# Side chains at the interface of a ribbon-helix-helix minibinder

The target was a ribbon-helix-helix domain-containing protein from Paracoccus.

Target sequence: MIDLPPMDRPRKRSVMVEGHPTSVSLEDAFWSGLRRMAQSEGLGLSQLVAEIDRRRPVEVGLATAIRLAVLARREQPPAEMADARHQVGAARQDDPVNDGGR

Starting minibinder sequence: SIAEEASRAAVYALERMIAEVWIAADYGKISEETAERILEILRRAVEEMPDDTPELRYLRDYAEKLLEEAKEEILEKLRRRQ

A model of the two together, with the target as the first chain:
């Protein structure tokens, strides 16, 4: 038997898209995930929502696109950064620093 | 307009500061008293936003609503950590 998380109904959340306030209905878990995602990217939450809105397929509603973005972030480690750091020998040149080998 | 751009930037900055408080609350790194103090500073900053045009009024109204919703979320989170 799997444990299930707390489940609440979607709540209407205030967002701003292209300078215009609007709203989106999201469950607490997705709203929290969206907020964390924006923080990790250095964006205001509305900046992230606007980016998602701009890139979503026309047939996918904004709330659904947000849920998918949050899900994908949780399932996709920063592989592109890991791949970009696929450098031969580079680990040895770093640094001495403070302490380096982290 | 320049005023609209400034108000939009203020909203984005507000959102980032709210997120920092929210995350600090989630990690147990901020007291309820400190969070309330920061949120009050942000509320006063929102009071200074212009509302001379429909676009400016929407941005200020959004900032007010955003902060009220964030306050509820953050304080609820801090109280739940007992």
């Amino acid at each position: 038997m799997i444990d299930l998380p707390p489940m609440d109904r979607p709540r209407k959340r205030s967002v701003m898209v292209e300078g215009h306030p609007t709203s989106v209905s999201l469950e607490d878990a997705f709203w929290s995930g969206l907020r964390r995602m924006a923080q990790s990217e250095g964006l205001g939450l509305s900046q992230l929502v606007a980016e998602i809105d701009r890139r979503r397929p026309v047939e996918v509603g904004l709330a659904t696109a947000i849920r998918l973005a949050v899900l994908a972030r949780r399932e996709q480690p920063p592989a592109e950064m890991a791949d970009a750091r696929h450098q031969v020998g580079a680990a040895r040149q770093d640094d001495p620093v403070n302490d380096g080998g982290r | 307009s320049i005023a609209e751009e400034a108000s939009r930037a203020a909203v984005y900055a507000l959102e980032r500061m709210i997120a920092e408080v929210w995350i600090a609350a989630d990690y147990g790194k901020i007291s309820e008293e400190t969070a309330e103090r920061i949120l009050e500073i942000l509320r006063r900053a929102v009071e200074e936003m212009p509302d001379d045009t429909p676009e400016l009024r929407y941005l200020r109204d959004y900032a007010e609503k955003l902060l009220e919703e964030a306050k509820e979320e953050i304080l609820e989170k801090l109280r739940r950590r007992q």

Every structure here was predicted, and every effect reflects a model's rating of that interface, with nothing measured in the lab.

## Helix 1 and the target around Ser46 and Met16

The first candidate, Glu15Arg in the binder's helix 1, ranked far lower than the starting design. Glu15 had rested against target Gly44, Leu45 and Ser46, forming hydrogen bonds to the backbone of the latter two and to the Ser46 side chain. With arginine, the binder could not be placed reliably. A carboxylate accepts hydrogen bonds from backbone NH groups, and a long, positively charged donor probably could not fill that role.

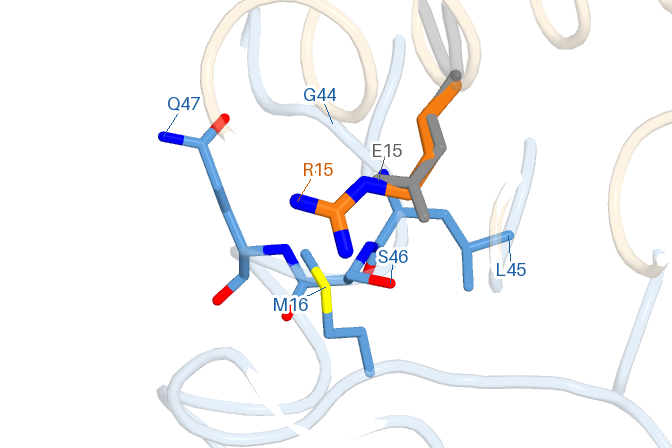
Glu15Arg overlaid on the starting pose, with the old side chain in gray, the new one in orange, and target residues including Gly44, Leu45 and Ser46 in blue. Throughout, dashed lines are the polar contacts of just the one model drawn; the text goes by what most predictions agree on, which may be fewer bonds.

Arg8Asn, earlier in the same helix, was predicted to impair binding, so the starting design remained the baseline. Arg8 had only grazed target Met16 and Gly19, and the variant's position on the target was uncertain. Such light contacts do not explain the loss, though asparagine's poor fit to helices may have contributed.

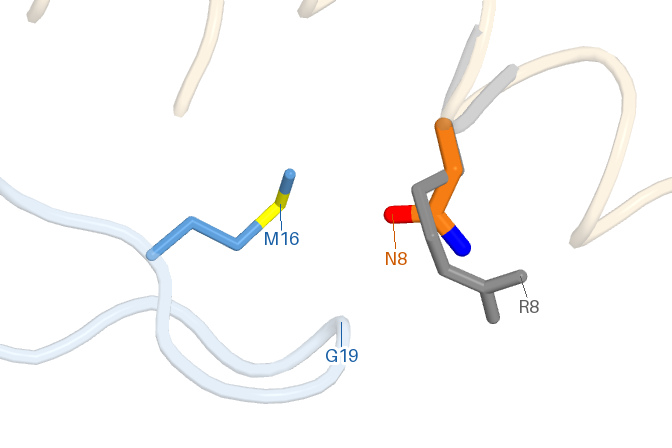
Arg8Asn superimposed on the starting pose, near target Met16 and Gly19.

## Facing target Pro21 and Gly44 to Ser46

Tyr58Met, in the binder's helix 3, was expected to enhance affinity and became the new baseline. Both side chains lay against target Pro21, where flexible, nonpolar methionine may have fitted more comfortably than a rigid ring. Elsewhere, binder Glu69 gained a hydrogen bond to the backbone of target Ser14, binder Glu76 gained a salt bridge to target Arg11, and binder Tyr12 lost contact with target Ser46. The benefit may therefore have come partly from a wider adjustment of the interface.

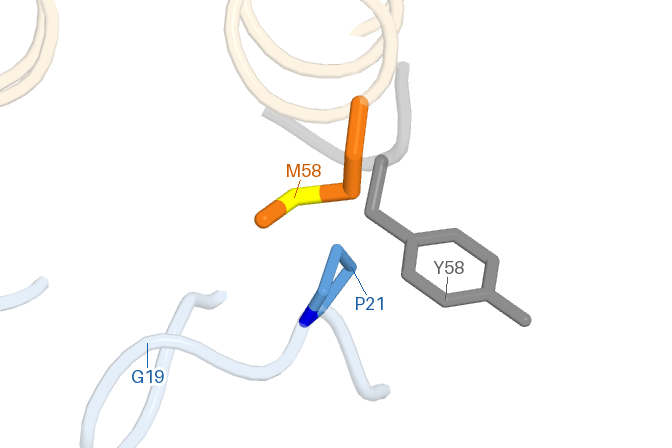
Tyr58Met beside target Gly19 and Pro21.

The binder mutation Glu15Leu was predicted to destabilize the complex severely and was dropped. The model gave no dependable arrangement for this candidate. Leucine is close to glutamate in size and sits well in helices, but its side chain cannot make the hydrogen bonds to target Leu45 and Ser46, which suggests that filling the space was not enough.

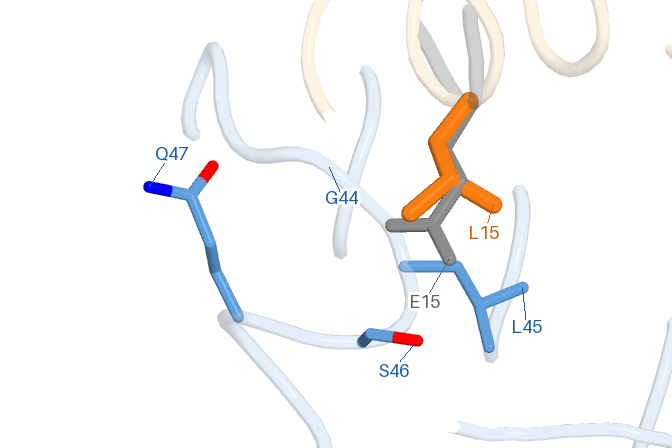
Glu15Leu laid over the baseline pose, with target Gly44, Leu45, Ser46 and Gln47.

Glu15Phe also ranked far below the baseline, and its placement was unresolved. An aromatic ring offers plenty of surface for packing, yet it has no equivalent of the oxygens that glutamate had presented to target Leu45 and Ser46. Covering those polar groups without supplying a partner was probably costly.

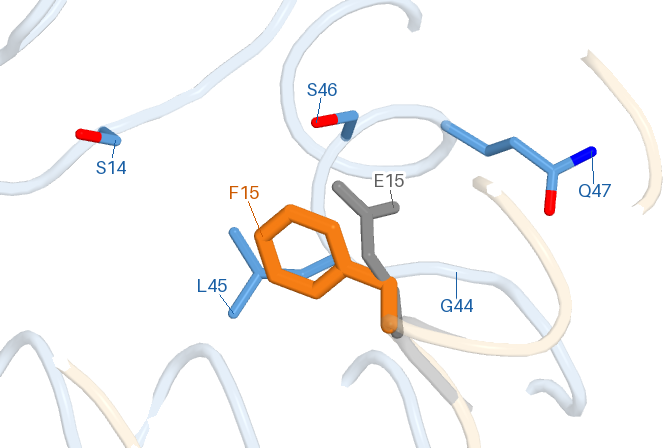
Glu15Phe on the baseline pose, alongside target Ser14 and Gly44 through Gln47.

## Charged side chains along helices 1 and 3

Arg80Lys, near the end of the binder's helix 3, left predicted binding essentially unchanged and was not carried forward. Neither side chain kept a consistent contact with the target, so exchanging one positive residue for another apparently disturbed little.

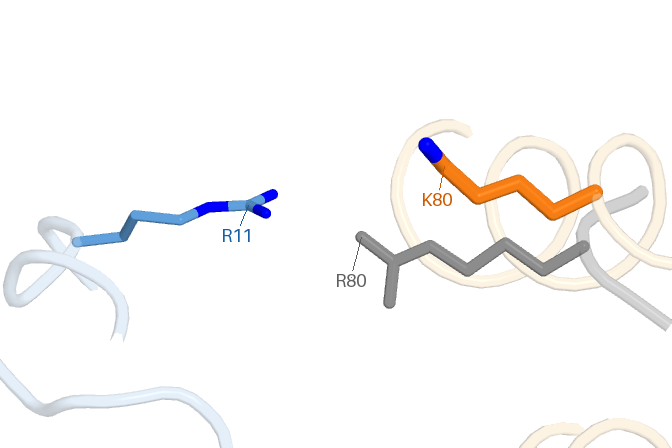
Arg80Lys shown with target Arg11.

A large drop in affinity was expected from Glu73His, in the same helix. Glu73 had formed salt bridges with target Arg13 and Arg35 and a hydrogen bond with Trp31, linking the binder to both a strand and a helix of the target. The histidine candidate had no trustworthy pose and was set aside. Histidine is mostly neutral, so it likely could not replace a negative charge shared by two arginines.

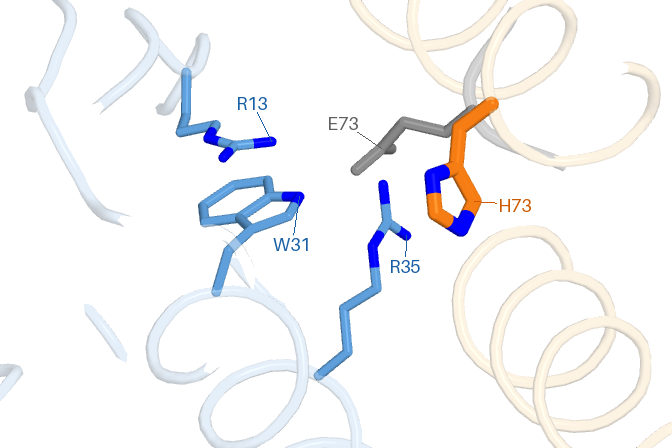
Glu73His overlaid on the baseline pose, among target Arg13, Trp31 and Arg35.

Back on helix 1, Glu15Lys was predicted to impair binding sharply, and the model could not settle on a binding geometry. Lysine's ammonium group donates hydrogen bonds, whereas glutamate had been able to accept them from target Leu45 and Ser46. As with arginine, a charged group of the opposite sign seemed to be no substitute.

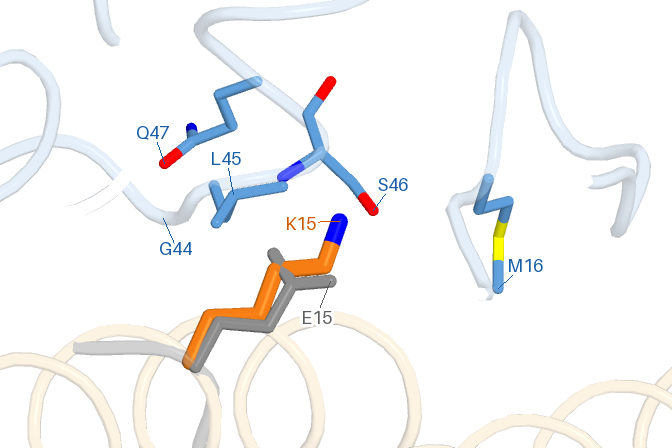
Glu15Lys superimposed on the baseline pose, near target Met16 and Gly44 through Gln47.

The Glu55Asp candidate ranked about level with the baseline, which stayed as it was. This mutation shortened a side chain in the binder's helix 3 by one carbon while keeping its charge. Neither version engaged the target persistently, consistent with the neutral result.

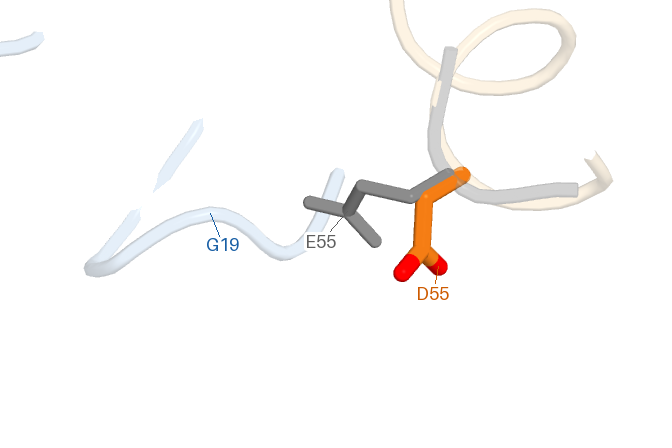
Glu55Asp shown with target Gly19.

Glu69Lys, further along helix 3, was predicted to destabilize the complex greatly and was discarded. In the baseline, Glu69 had hydrogen bonded to both the backbone and the side chain of Ser14, on the target's strand. No reliable contacts could be assigned to the lysine variant. It probably lost that pairing, and a positive charge close to target Arg13 may have added repulsion.

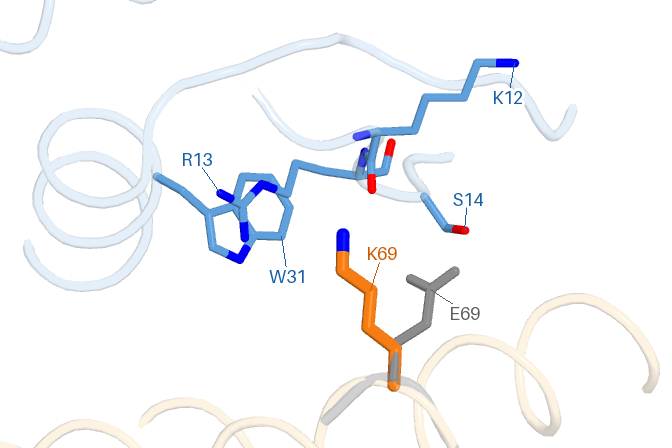
Glu69Lys placed on the baseline pose, with target Lys12, Arg13, Ser14 and Trp31.

## Helix 1 against the target's helices

Tyr27Glu, in the binder's helix 1, was predicted to improve binding and joined Met58 in the baseline. Tyrosine had made a hydrogen bond to target Arg36, and glutamate turned that contact into a salt bridge. A full negative charge plausibly suited the arginine better than a neutral hydroxyl did. The new model also picked up packing between binder Tyr12 and target Met16.

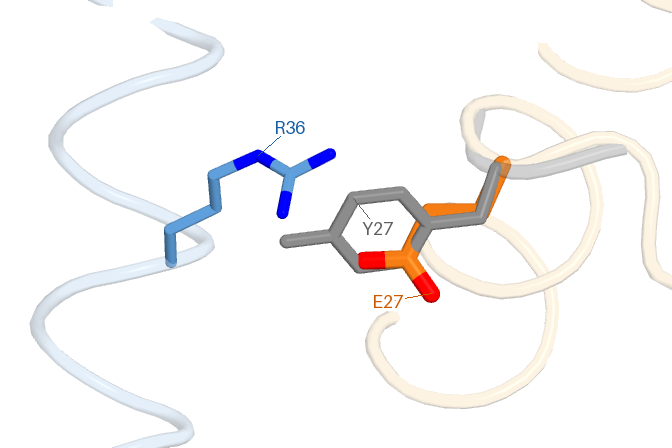
Tyr27Glu next to target Arg36.

Against this baseline, Glu15Trp ranked far lower, with no convincing placement on the target. Tryptophan could not reproduce glutamate's hydrogen bonds to target Leu45 and Ser46. Its bulk may have been a further burden, although the smaller leucine had also fared very poorly, pointing to the missing carboxylate as the common cause.

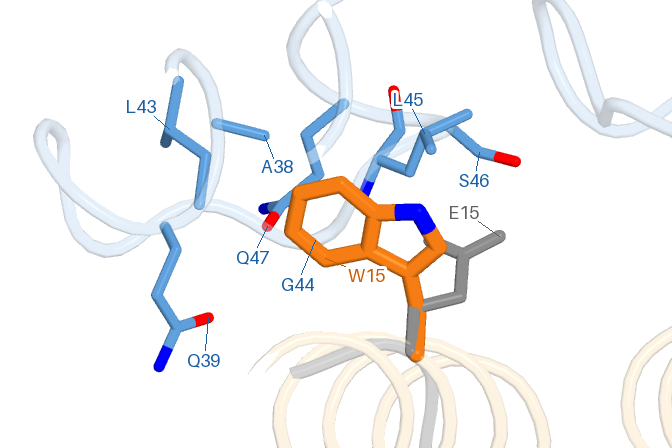
Glu15Trp laid over the baseline pose, with target residues including Gln39, Gly44, Leu45 and Ser46.

Asp26Ile made little difference to expected affinity and was not kept. Binder Asp26 had formed a salt bridge with target Arg36, which isoleucine only brushed, and the hydrogen bond from binder Glu73 to target Trp31 also disappeared. With neighboring Glu27 available to pair with the same arginine, the charge at position 26 may have been dispensable.

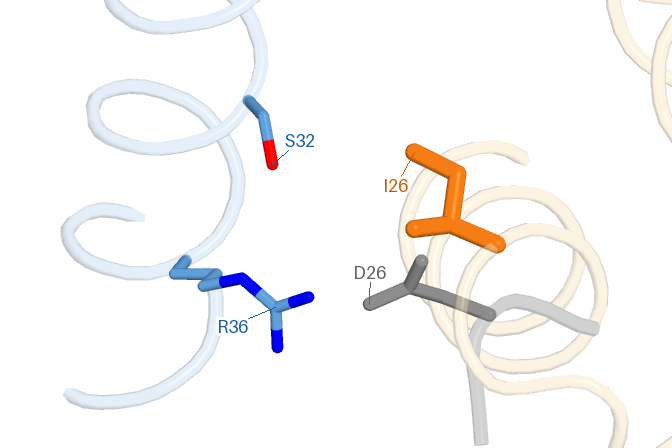
Asp26Ile beside target Ser32 and Arg36.

Asp26Asn likewise ranked alongside the baseline, so aspartate stayed. Asparagine preserved the shape but removed the charge, reducing the salt bridge with target Arg36 to a glancing contact, while binder Tyr12 lost its packing against target Met16. Both a polar and a nonpolar replacement had now been tolerated, suggesting that a salt bridge seen in a model need not contribute much.

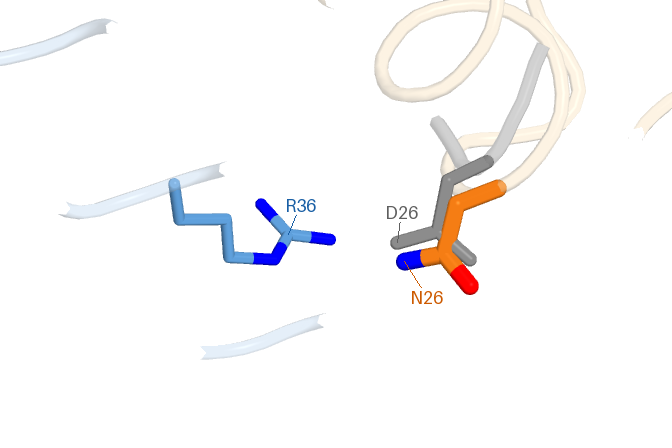
Asp26Asn beside target Arg36.

Trimming the binder with Glu15Ala was expected to reduce affinity greatly, and the resulting pose was uncertain. Alanine favors helices and is too small to be a likely source of clashes. This made it the clearest sign that glutamate's own contacts with target Gly44, Leu45 and Ser46 mattered, since crowding or a positive charge could hardly account for the result.

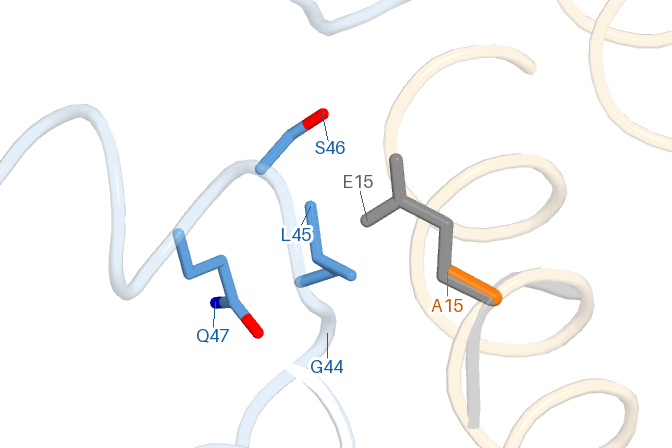
Glu15Ala overlaid on the baseline pose, with target Gly44, Leu45, Ser46 and Gln47.

Trp22Asp, also in helix 1, was predicted to stabilize the complex and was adopted. Tryptophan had lain across target Ser32, Arg35 and Arg36. The much smaller aspartate kept only the contact with Arg35 but added a salt bridge to it, so matching the charge of this basic patch may have been worth more than covering it.

Other contacts shifted too and could have contributed. Binder Arg16 gained a backbone hydrogen bond to target Gln39, and binder Met58 reached target Met16. Meanwhile, binder Tyr12 and Ala19 lost their packing against target Met16 and Gln39, respectively.

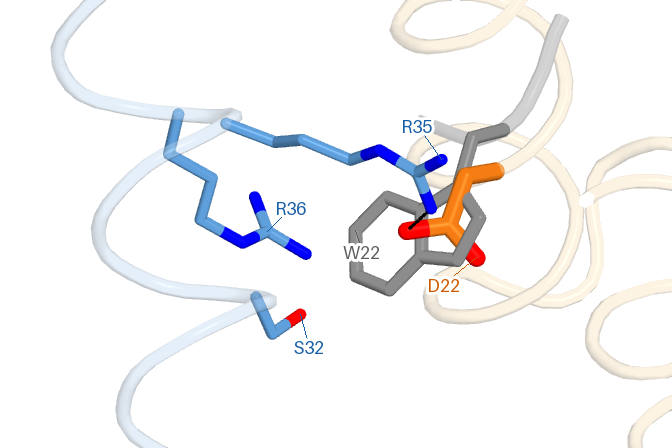
Trp22Asp with target Ser32, Arg35 and Arg36.

## The interface as a whole

The best design combined Tyr58Met, Tyr27Glu and Trp22Asp. It ranked far higher than the starting design, and its interface was predicted with confidence.

Final sequence: SIAEEASRAAVYALERMIAEVDIAADEGKISEETAERILEILRRAVEEMPDDTPELRMLRDYAEKLLEEAKEEILEKLRRRQ

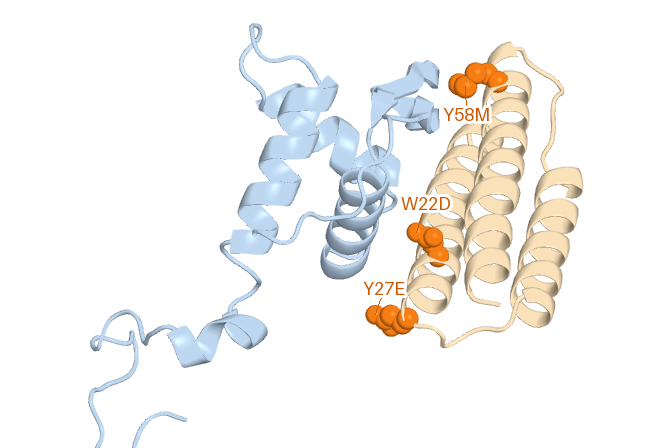
The final complex, with the target in pale blue, the binder in pale orange, and the side chains from Trp22Asp, Tyr27Glu and Tyr58Met as orange spheres.

Above all, the predictions favored keeping three binder glutamates: Glu15 at target Leu45 and Ser46, Glu69 at target Ser14, and Glu73 at target Arg13 and Arg35. The evidence was broadest for Glu15, where small, aliphatic, aromatic and positive replacements all ranked far lower. The other two positions were each tested with a single substitution.

They also favored acidic side chains at binder positions 22 and 27, facing target Arg35 and Arg36, and methionine over tyrosine at position 58, against target Met16 and Pro21. Binder Leu59 and Tyr62 added to the packing around Met16, although neither was varied. Binder positions 26, 55 and 80 tolerated the mutations tried, with no clear gain.

For this target, the predictions thus favored a binder that offers carboxylates to the arginines and exposed backbone, with flexible nonpolar packing near Pro21. They argued against asparagine in place of binder Arg8 and, most strongly, against removing or reversing the negative charge at binder positions 15, 69 and 73.